Fitting a helical minibinder to a DUF1905 protein

The site on this DUF1905 domain-containing protein from Erythrobacteraceae posed a mixed chemical problem. It set aromatic side chains, which are costly to leave in water, beside serine- and glycine-rich loops and several lysines and arginines. A binder had to cover the greasy surface without stranding the polar groups around it.

Target sequence: MSFMSPSMRPNRNQALPETTERLDFSGSLRRWTGSSNGVWFFVDIAGEAADQIADYAFMRRLEFGRARGFGSVKVMARVGESRWSTSVFPNGDGQWMLPVKAAIRRAEAIADGDLVRGELALI

Starting binder, 68 residues: EIKKIIREILDIEKNGGSAEEYMNKALELVDELVKESGEISEEEFEDYAEEIANIIFDDEELLEKLAQ

Folding the sequences together gives this model.
């Protein structure tokens, strides 16, 4: 085991500052198709929640004077009892896509087409 | 082959491409990497796809290096 193992440092995702911007979301789980080797599932975030994410992303671009990447936003997601770190990605319709991996889908018993509700903390 | 896909991603960026185009290319890149590794689980695929998407959206400098 390397002396520089990541386990030797605090996990930044275990506790978020109280000043972290938070929002509620809901959206349908959908499968992203197009790969021959696997599948990828997303919740589409629209409406007021998507507007909040877009405003946050825009303000971050202004604050740093230059976009960090092309529009993803780092988040801590919470659905039911599950919490995980990921990113939300923009799409062409002013919506955002939240990846929901298999472990979370199994733990929360959510399937393709289900309405998913949760909370995002924007990092 | 990997570099070709990465150059295509950079071309999408030049042409004002959508997030959907980047995500499709993210999946294509993962597919190519998986060909070298053999069968992977659904969970492994999702992890690779997310990792690649984060690079595509967030790390232009790395993409440019890899395209050379």
């Amino acid at each position: 085991m390397s002396f520089m193992s990541p386990s030797m440092r605090p996990n930044r995702n275990q506790a978020l500052p109280e000043t972290t911007e938070r929002l509620d979301f809901s959206g349908s789980l959908r499968r992203w198709t197009g790969s021959s080797n696997g599948v990828w599932f997303f919740v589409d975030i629209a409406g007021e929640a998507a507007d909040q994410i877009a405003d946050y992303a825009f303000m971050r671009r202004l604050e740093f004077g230059r976009a960090r990447g092309f529009g993803s936003v780092k988040v801590m997601a919470r659905v039911g009892e599950s919490r995980w770190s990921t990113s939300v990605f923009p799409n062409g319709d002013g919506q955002w896509m939240l990846p929901v991996k298999a472990a979370i889908r199994r733990a929360e018993a959510i399937a393709d087409g289900d309405l998913v509700r949760g909370e995002l903390a924007l990092i | 082959e990997i570099k070709k896909i990465i150059r295509e991603i950079l071309d999408i960026e030049k042409n004002g491409g959508s997030a959907e185009e980047y995500m499709n290319k993210a999946l294509e890149l993962v597919d190519e990497l998986v060909k070298e590794s053999g069968e992977i689980s659904e969970e492994e695929f999702e992890d690779y796809a997310e990792e690649i998407a984060n690079i595509i959206f967030d790390d232009e400098e790395l993409l440019e290096k890899l395209a050379q």

All structures and binding outcomes here came from computation, and none was measured. Each mutant was made from the baseline, the best design up to that point, and compared with it.

Mutant 1. With Glu43Gln in place, the binder was predicted to fall far short of the baseline. Glu43, in helix 3, had rested against target Ala102 and formed a salt bridge with target Arg106. Glutamine kept only a hydrogen bond to that arginine. Because the two side chains are nearly the same size, the missing negative charge was the likely cause. Glu43 stayed.

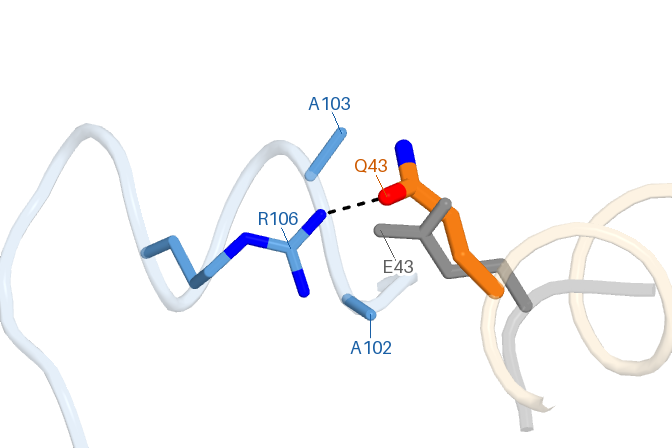
Glu43Gln near target Ala102, Ala103 and Arg106, with the old side chain gray, the new one orange and target residues blue. These views use one predicted model apiece and draw its polar contacts as dashes; the text counts only contacts that most of the models share.

Mutant 2. When Ala53Leu was made, predicted binding was much better. Both side chains at this helix 3 position touched target Trp40 and Phe89, but leucine offers more hydrocarbon and probably filled the space against the rings more completely. Elsewhere, binder Asp31 gained hydrogen bonds to the backbone of target Ser35 and Ser36, while binder Met23 left target Trp32 and Trp40. This mutant became the baseline.

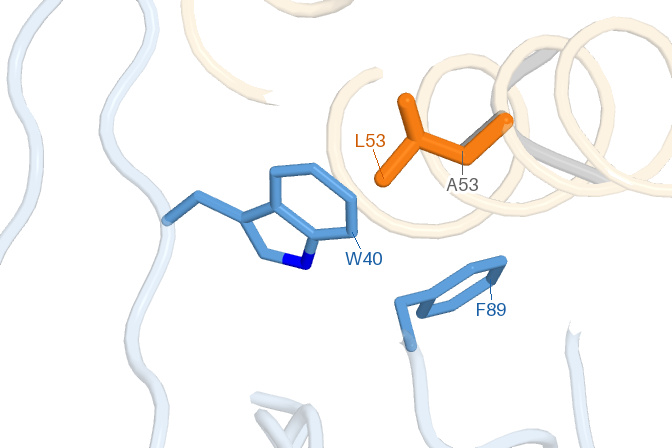
Ala53Leu beside target Trp40 and Phe89.

Mutant 3. The computed binding call for Glu42Arg was a large loss. Glu42, in helix 3, had no persistent target contact in the baseline, although it had paired with target Arg105 in the starting design. The mutant could not be placed reliably on the target, so its contacts could not be read. Repulsion between the new arginine and Arg105 was a plausible reason. Glu42 was retained.

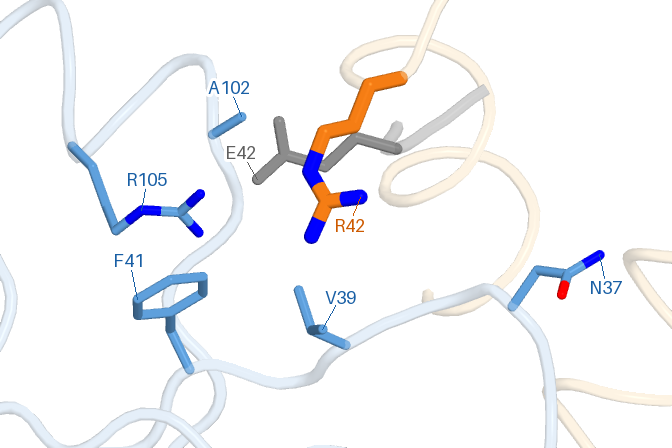
Glu42Arg with target Val39, Ala102 and Arg105.

Mutant 4. Introducing Lys35His left the predicted affinity about the same. Binder Lys35, in helix 2, had lain against target Ser35 and Ser36 and hydrogen-bonded to the former, whereas histidine only grazed Ser36. Either the lysine's contacts were worth little, or a new salt bridge from binder Glu50 to target Lys101 offset their loss. The baseline was unchanged.

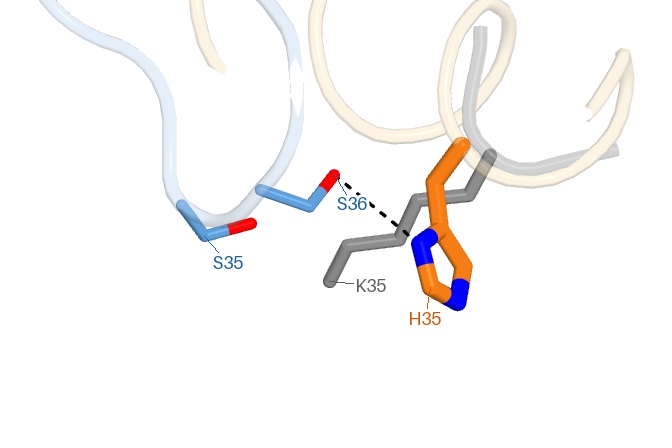
Lys35His next to target Ser35 and Ser36.

Mutant 5. Carrying Ala19Gly, the binder appeared in the model to underperform the baseline. The methyl group of Ala19, early in helix 2, had nestled against target Phe70, Pro90 and Asn91, and glycine hardly reached them. Removing the methyl probably left a gap, and glycine's flexibility may also have loosened the helix. Alanine stayed.

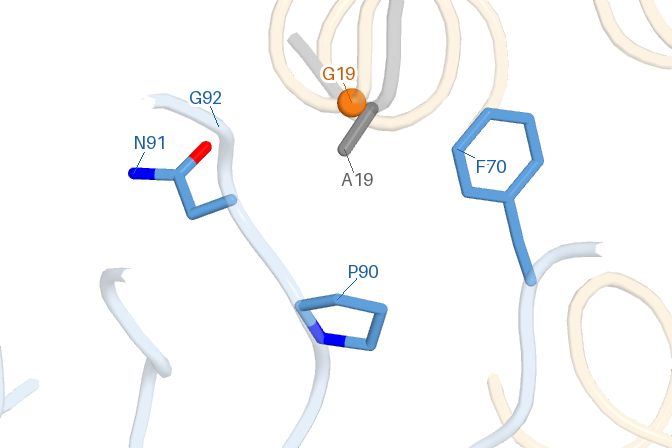
Ala19Gly among target Phe70, Pro90, Asn91 and Gly92.

Mutant 6. Once Glu13Ala was made, binding was expected to be comparable. Glu13, in helix 1, had formed a salt bridge with target Arg68 and leaned on target Phe70, while alanine only brushed Phe70. Binder Glu60 also lost Arg68, and binder Glu50 gained target Lys101. The pairings with Arg68 thus seemed dispensable, perhaps because water competes well for charges on an exposed loop. The substitution was not adopted.

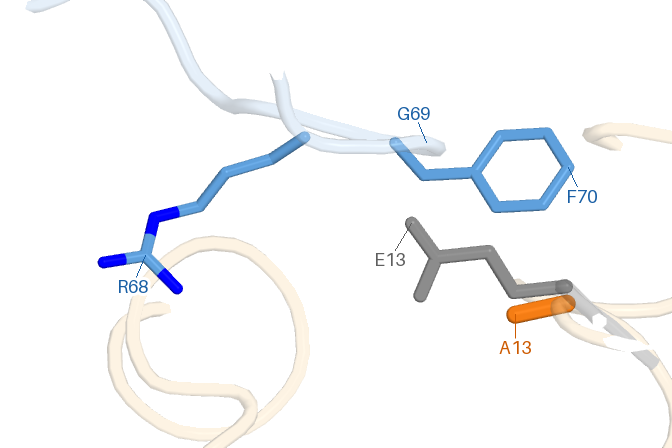
Glu13Ala near target Arg68, Gly69 and Phe70.

Mutant 7. For Ala19Trp, the predicted result was a large loss of binding. Tryptophan touched the same target residues as alanine, plus Gly92, but binder Glu13 came away from target Arg68 and Phe70, and binder Met23 from target Phe89. The bulky ring probably pushed its neighbors out of position. Together with the glycine result, this suggested room for a methyl group but not for an indole. Ala19 remained.

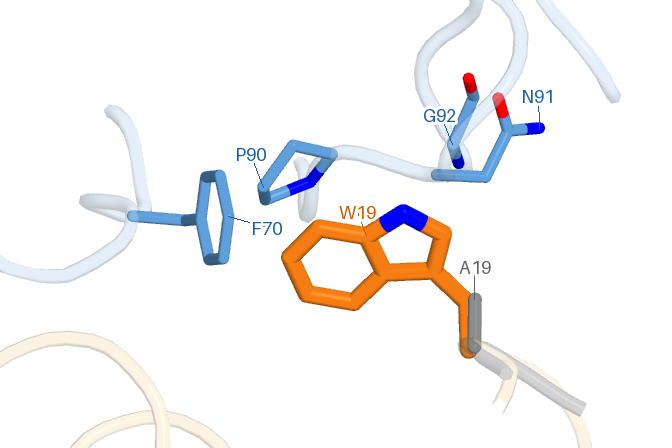
Ala19Trp with target Phe70, Pro90, Asn91 and Gly92, the old binder laid onto the new pose.

Mutant 8. Introducing Asp58Lys lowered the computed affinity. Asp58, at the end of helix 3, had hydrogen-bonded to both the backbone and the side chain of target Ser72. Lysine merely touched that serine, and the hydrogen bond from binder Asn54 to target Lys74 disappeared. Lysine cannot accept hydrogen bonds as a carboxylate does, and its positive charge probably sat poorly near Lys74. Aspartate was kept.

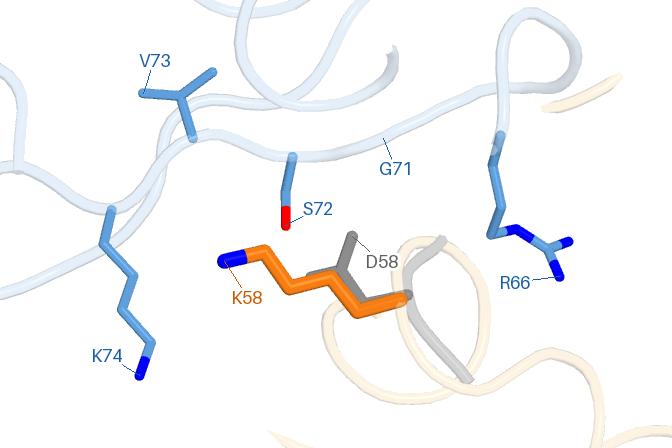
Asp58Lys near target Arg66, Ser72 and Lys74.

Mutant 9. With Glu50Gln in place, the binder was predicted to do far worse than the baseline. Glu50, midway along helix 3, had sat against target Thr86 and hydrogen-bonded to it and to the backbone of target Ser87. No dependable arrangement of the mutant complex emerged. Glutamine turns one accepting oxygen into a donor group and removes the charge, and either change could have upset the fit to this strand. Glu50 stayed.

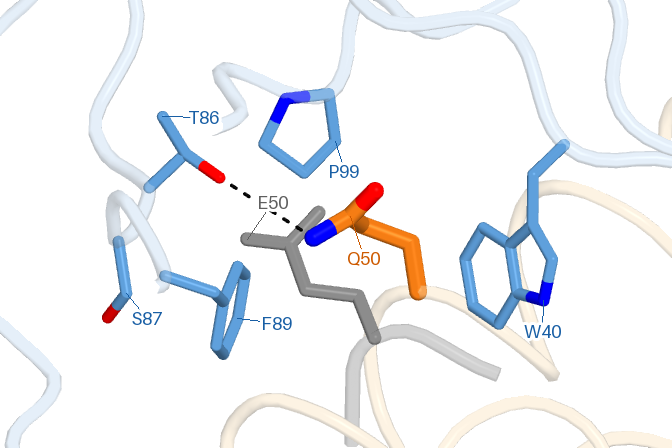
Glu50Gln beside target Trp40, Thr86, Ser87 and Phe89.

Mutant 10. When Tyr22Met was made, modelled binding was much poorer. Tyr22, in helix 2, had rested on target Phe70, but methionine found no lasting partner. The binder shifted, its Glu13 and Ala19 also leaving Phe70 while its Leu27, Glu28 and Val30 made new contacts with other target aromatics. The tyrosine ring probably helped seat this end of the binder in a way a flexible chain could not. It was retained.

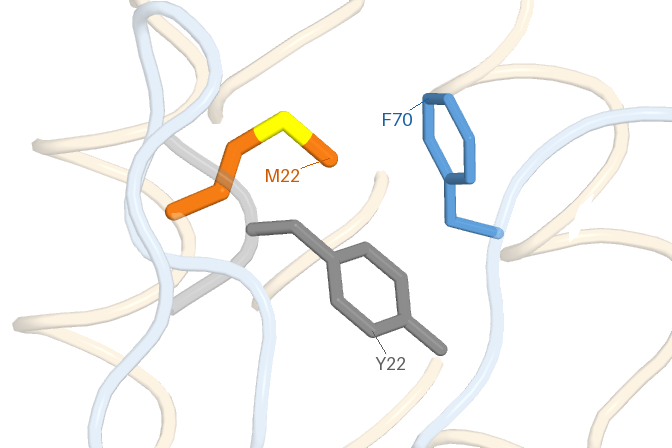
Tyr22Met next to target Phe70.

Mutant 11. The computed verdict on Asp31His was a large loss. Asp31, in helix 2, had touched target Gly34 and hydrogen-bonded to the backbones and side chains of target Ser35 and Ser36. Histidine only lay against Ser36, and binder Ala19 and Met23 changed their contacts farther away. A compact carboxylate can gather a loop's amide and hydroxyl donors, which the larger ring apparently could not do. Asp31 stayed.

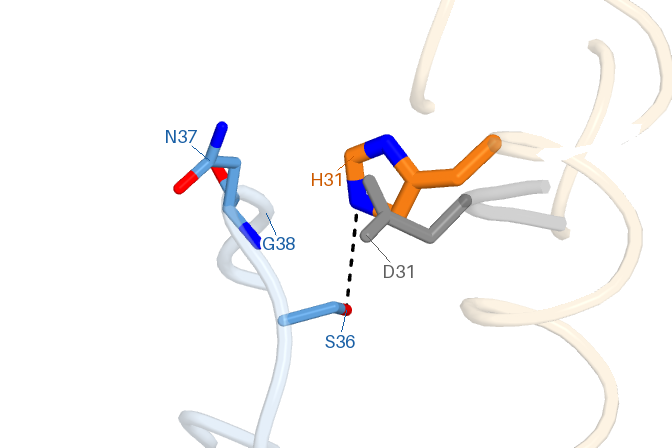
Asp31His with target Ser36, Asn37 and Gly38, the old binder laid onto the new pose.

Mutant 12. Introducing Asp58Ser reduced the predicted affinity. Serine preserved the hydrogen bonds to target Ser72, so those alone did not account for aspartate's advantage. Both replacements at position 58 removed a negative charge near target Lys74, which may have been their shared defect. This one also cost binder Asp31 part of its hold on target Gly34 and Ser35. The baseline stood.

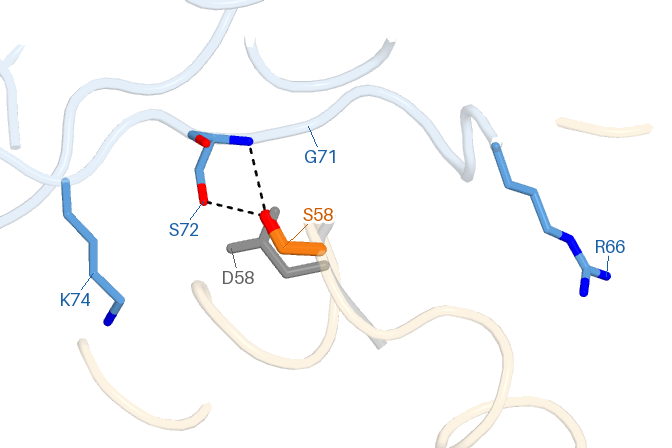
Asp58Ser near target Arg66, Ser72 and Lys74.

Mutant 13. With Glu60Gly in place, the binder was predicted to outbind the baseline. Glu60, in helix 4, had formed a salt bridge with target Arg68. Glycine instead made a backbone-to-backbone hydrogen bond with that residue, and binder Glu64 took over the salt bridge. Binder Phe57 also gained a backbone hydrogen bond with target Gly71. Glycine's small size and conformational freedom may have let the main chains settle together. This mutant became the baseline.

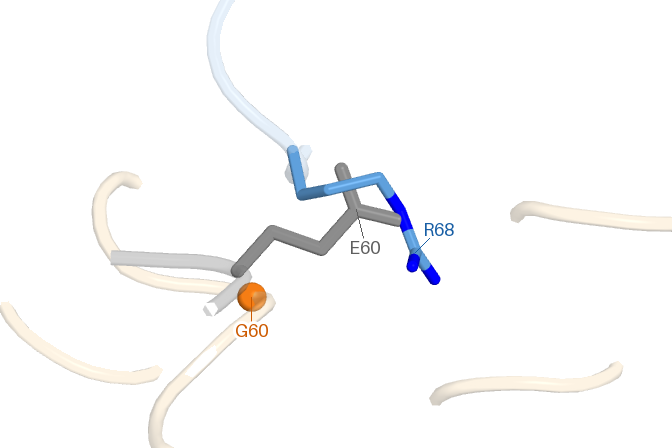
Glu60Gly beside target Arg68.

Mutant 14. If Ala49Met was made, binding was expected to be much poorer. Ala49, in helix 3, had sat against target Trp40, and methionine reached target Trp32 as well. However, binder Glu46 lost target Ala102, binder Met23 lost target Asn91, and binder Glu64 lost target Arg68. The longer side chain probably crowded an already snug spot and propped the surfaces apart. Alanine stayed.

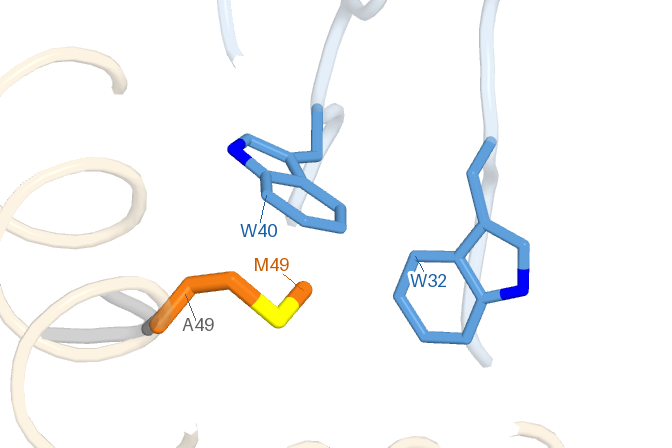
Ala49Met with target Trp32 and Trp40.

Mutant 15. The predicted binding call for Val30Ala was a large loss. Val30, in helix 2, had no consistent contact with the target. Alanine actually gained one with target Trp40, while binder Phe45 left target Trp32 and binder Glu20 left target Gly92. These contacts did not readily explain so large a drop, though valine may have supported the packing between the binder's own helices. Val30 was kept.

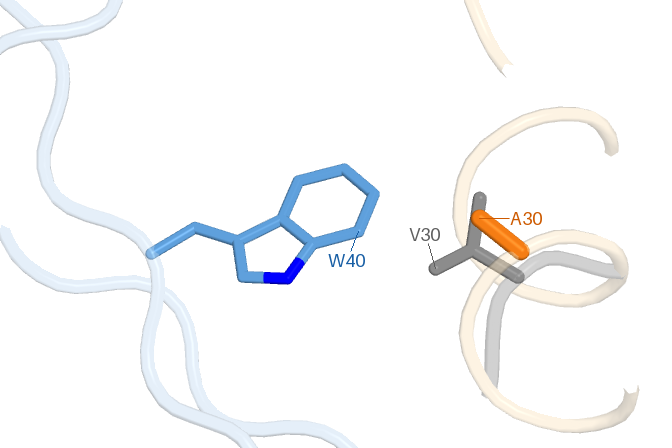
Val30Ala near target Trp40.

Mutant 16. Introducing Asn54Val sharply lowered the modelled affinity. Asn54, in helix 3, had hydrogen-bonded to target Lys74 and Ser87 while touching target Phe89. Valine made none of these contacts and met target Thr86 instead. Its hydrocarbon side chain probably left the polar groups without a partner, and its branching also suits helices poorly. Asparagine remained.

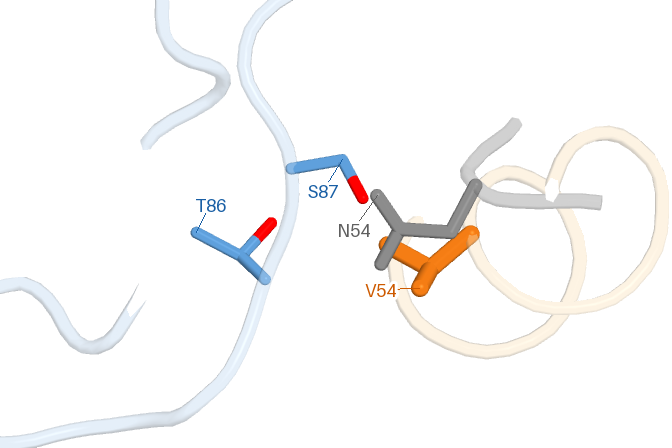
Asn54Val with target Thr86 and Ser87, the old binder laid onto the new pose.

Mutant 17. With Glu20Tyr in place, the binder was computed to bind less well than the baseline. Glu20, in helix 2, had rested against target Gly92. Tyrosine only skimmed Gly92 and Asn91, and binder Met23 lost its contact with the latter. The ring seemed to find no useful surface on this turn, and the substitution was dropped.

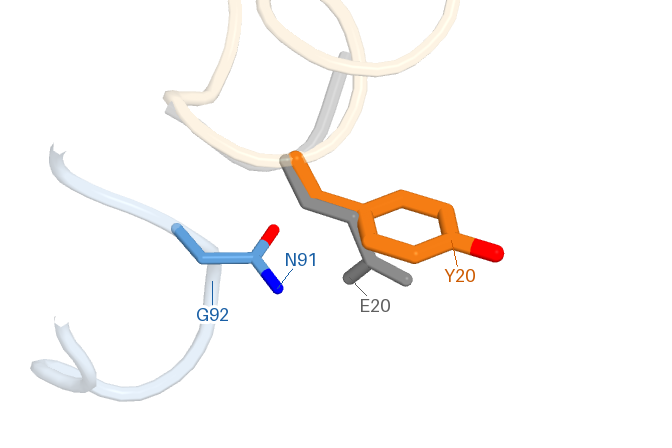
Glu20Tyr beside target Asn91 and Gly92.

The best design overall was Ala53Leu/Glu60Gly. It was predicted to bind far better than the starting design, and its interface was modelled with confidence.

Final binder: EIKKIIREILDIEKNGGSAEEYMNKALELVDELVKESGEISEEEFEDYAEEILNIIFDDGELLEKLAQ

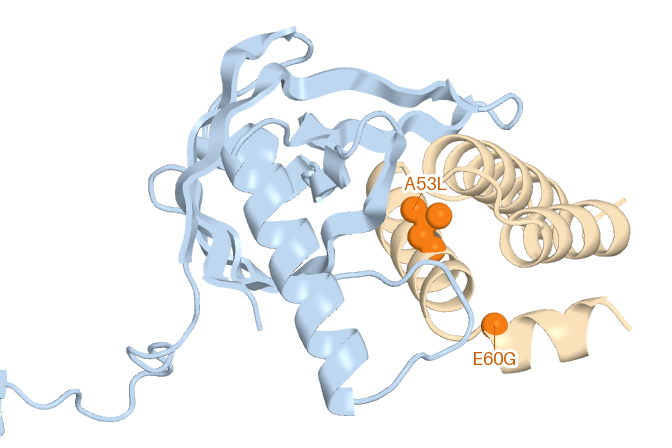
The whole final complex, with the target pale blue, the binder pale orange and side chains that differ from the start as orange spheres.

The predictions favored a hydrophobic center sized to the target's aromatic residues. That meant leucine at binder position 53 against target Trp40 and Phe89, tyrosine at 22 against target Phe70, and alanines at 19 and 49, with valine at 30 as probable internal support. Binder Met23, Leu27, Phe45 and Phe57 also covered this surface, but were never varied.

Around that center, the predictions favored acids and well-placed hydrogen bonds. Binder Asp31 held the target's Ser35 and Ser36 loop, Glu50 and Asn54 engaged its strands, Asp58 met its Ser72, and Glu42 and Glu43 faced its Arg105 and Arg106. Glycine at binder position 60 suited backbone pairing with target Arg68, while positions 13 and 35 tolerated the changes tried.

The models argued against neutralizing or reversing the acids at 42, 43, 50 and 58, against replacing Asp31 or Asn54 with side chains that lose their hydrogen bonds, and against adding bulk at 19, 20 or 49. Removing bulk at 19 or 30, or the ring at 22, was disfavored too. Reaching more target residues was no guarantee of better predicted binding when neighboring contacts were lost in exchange.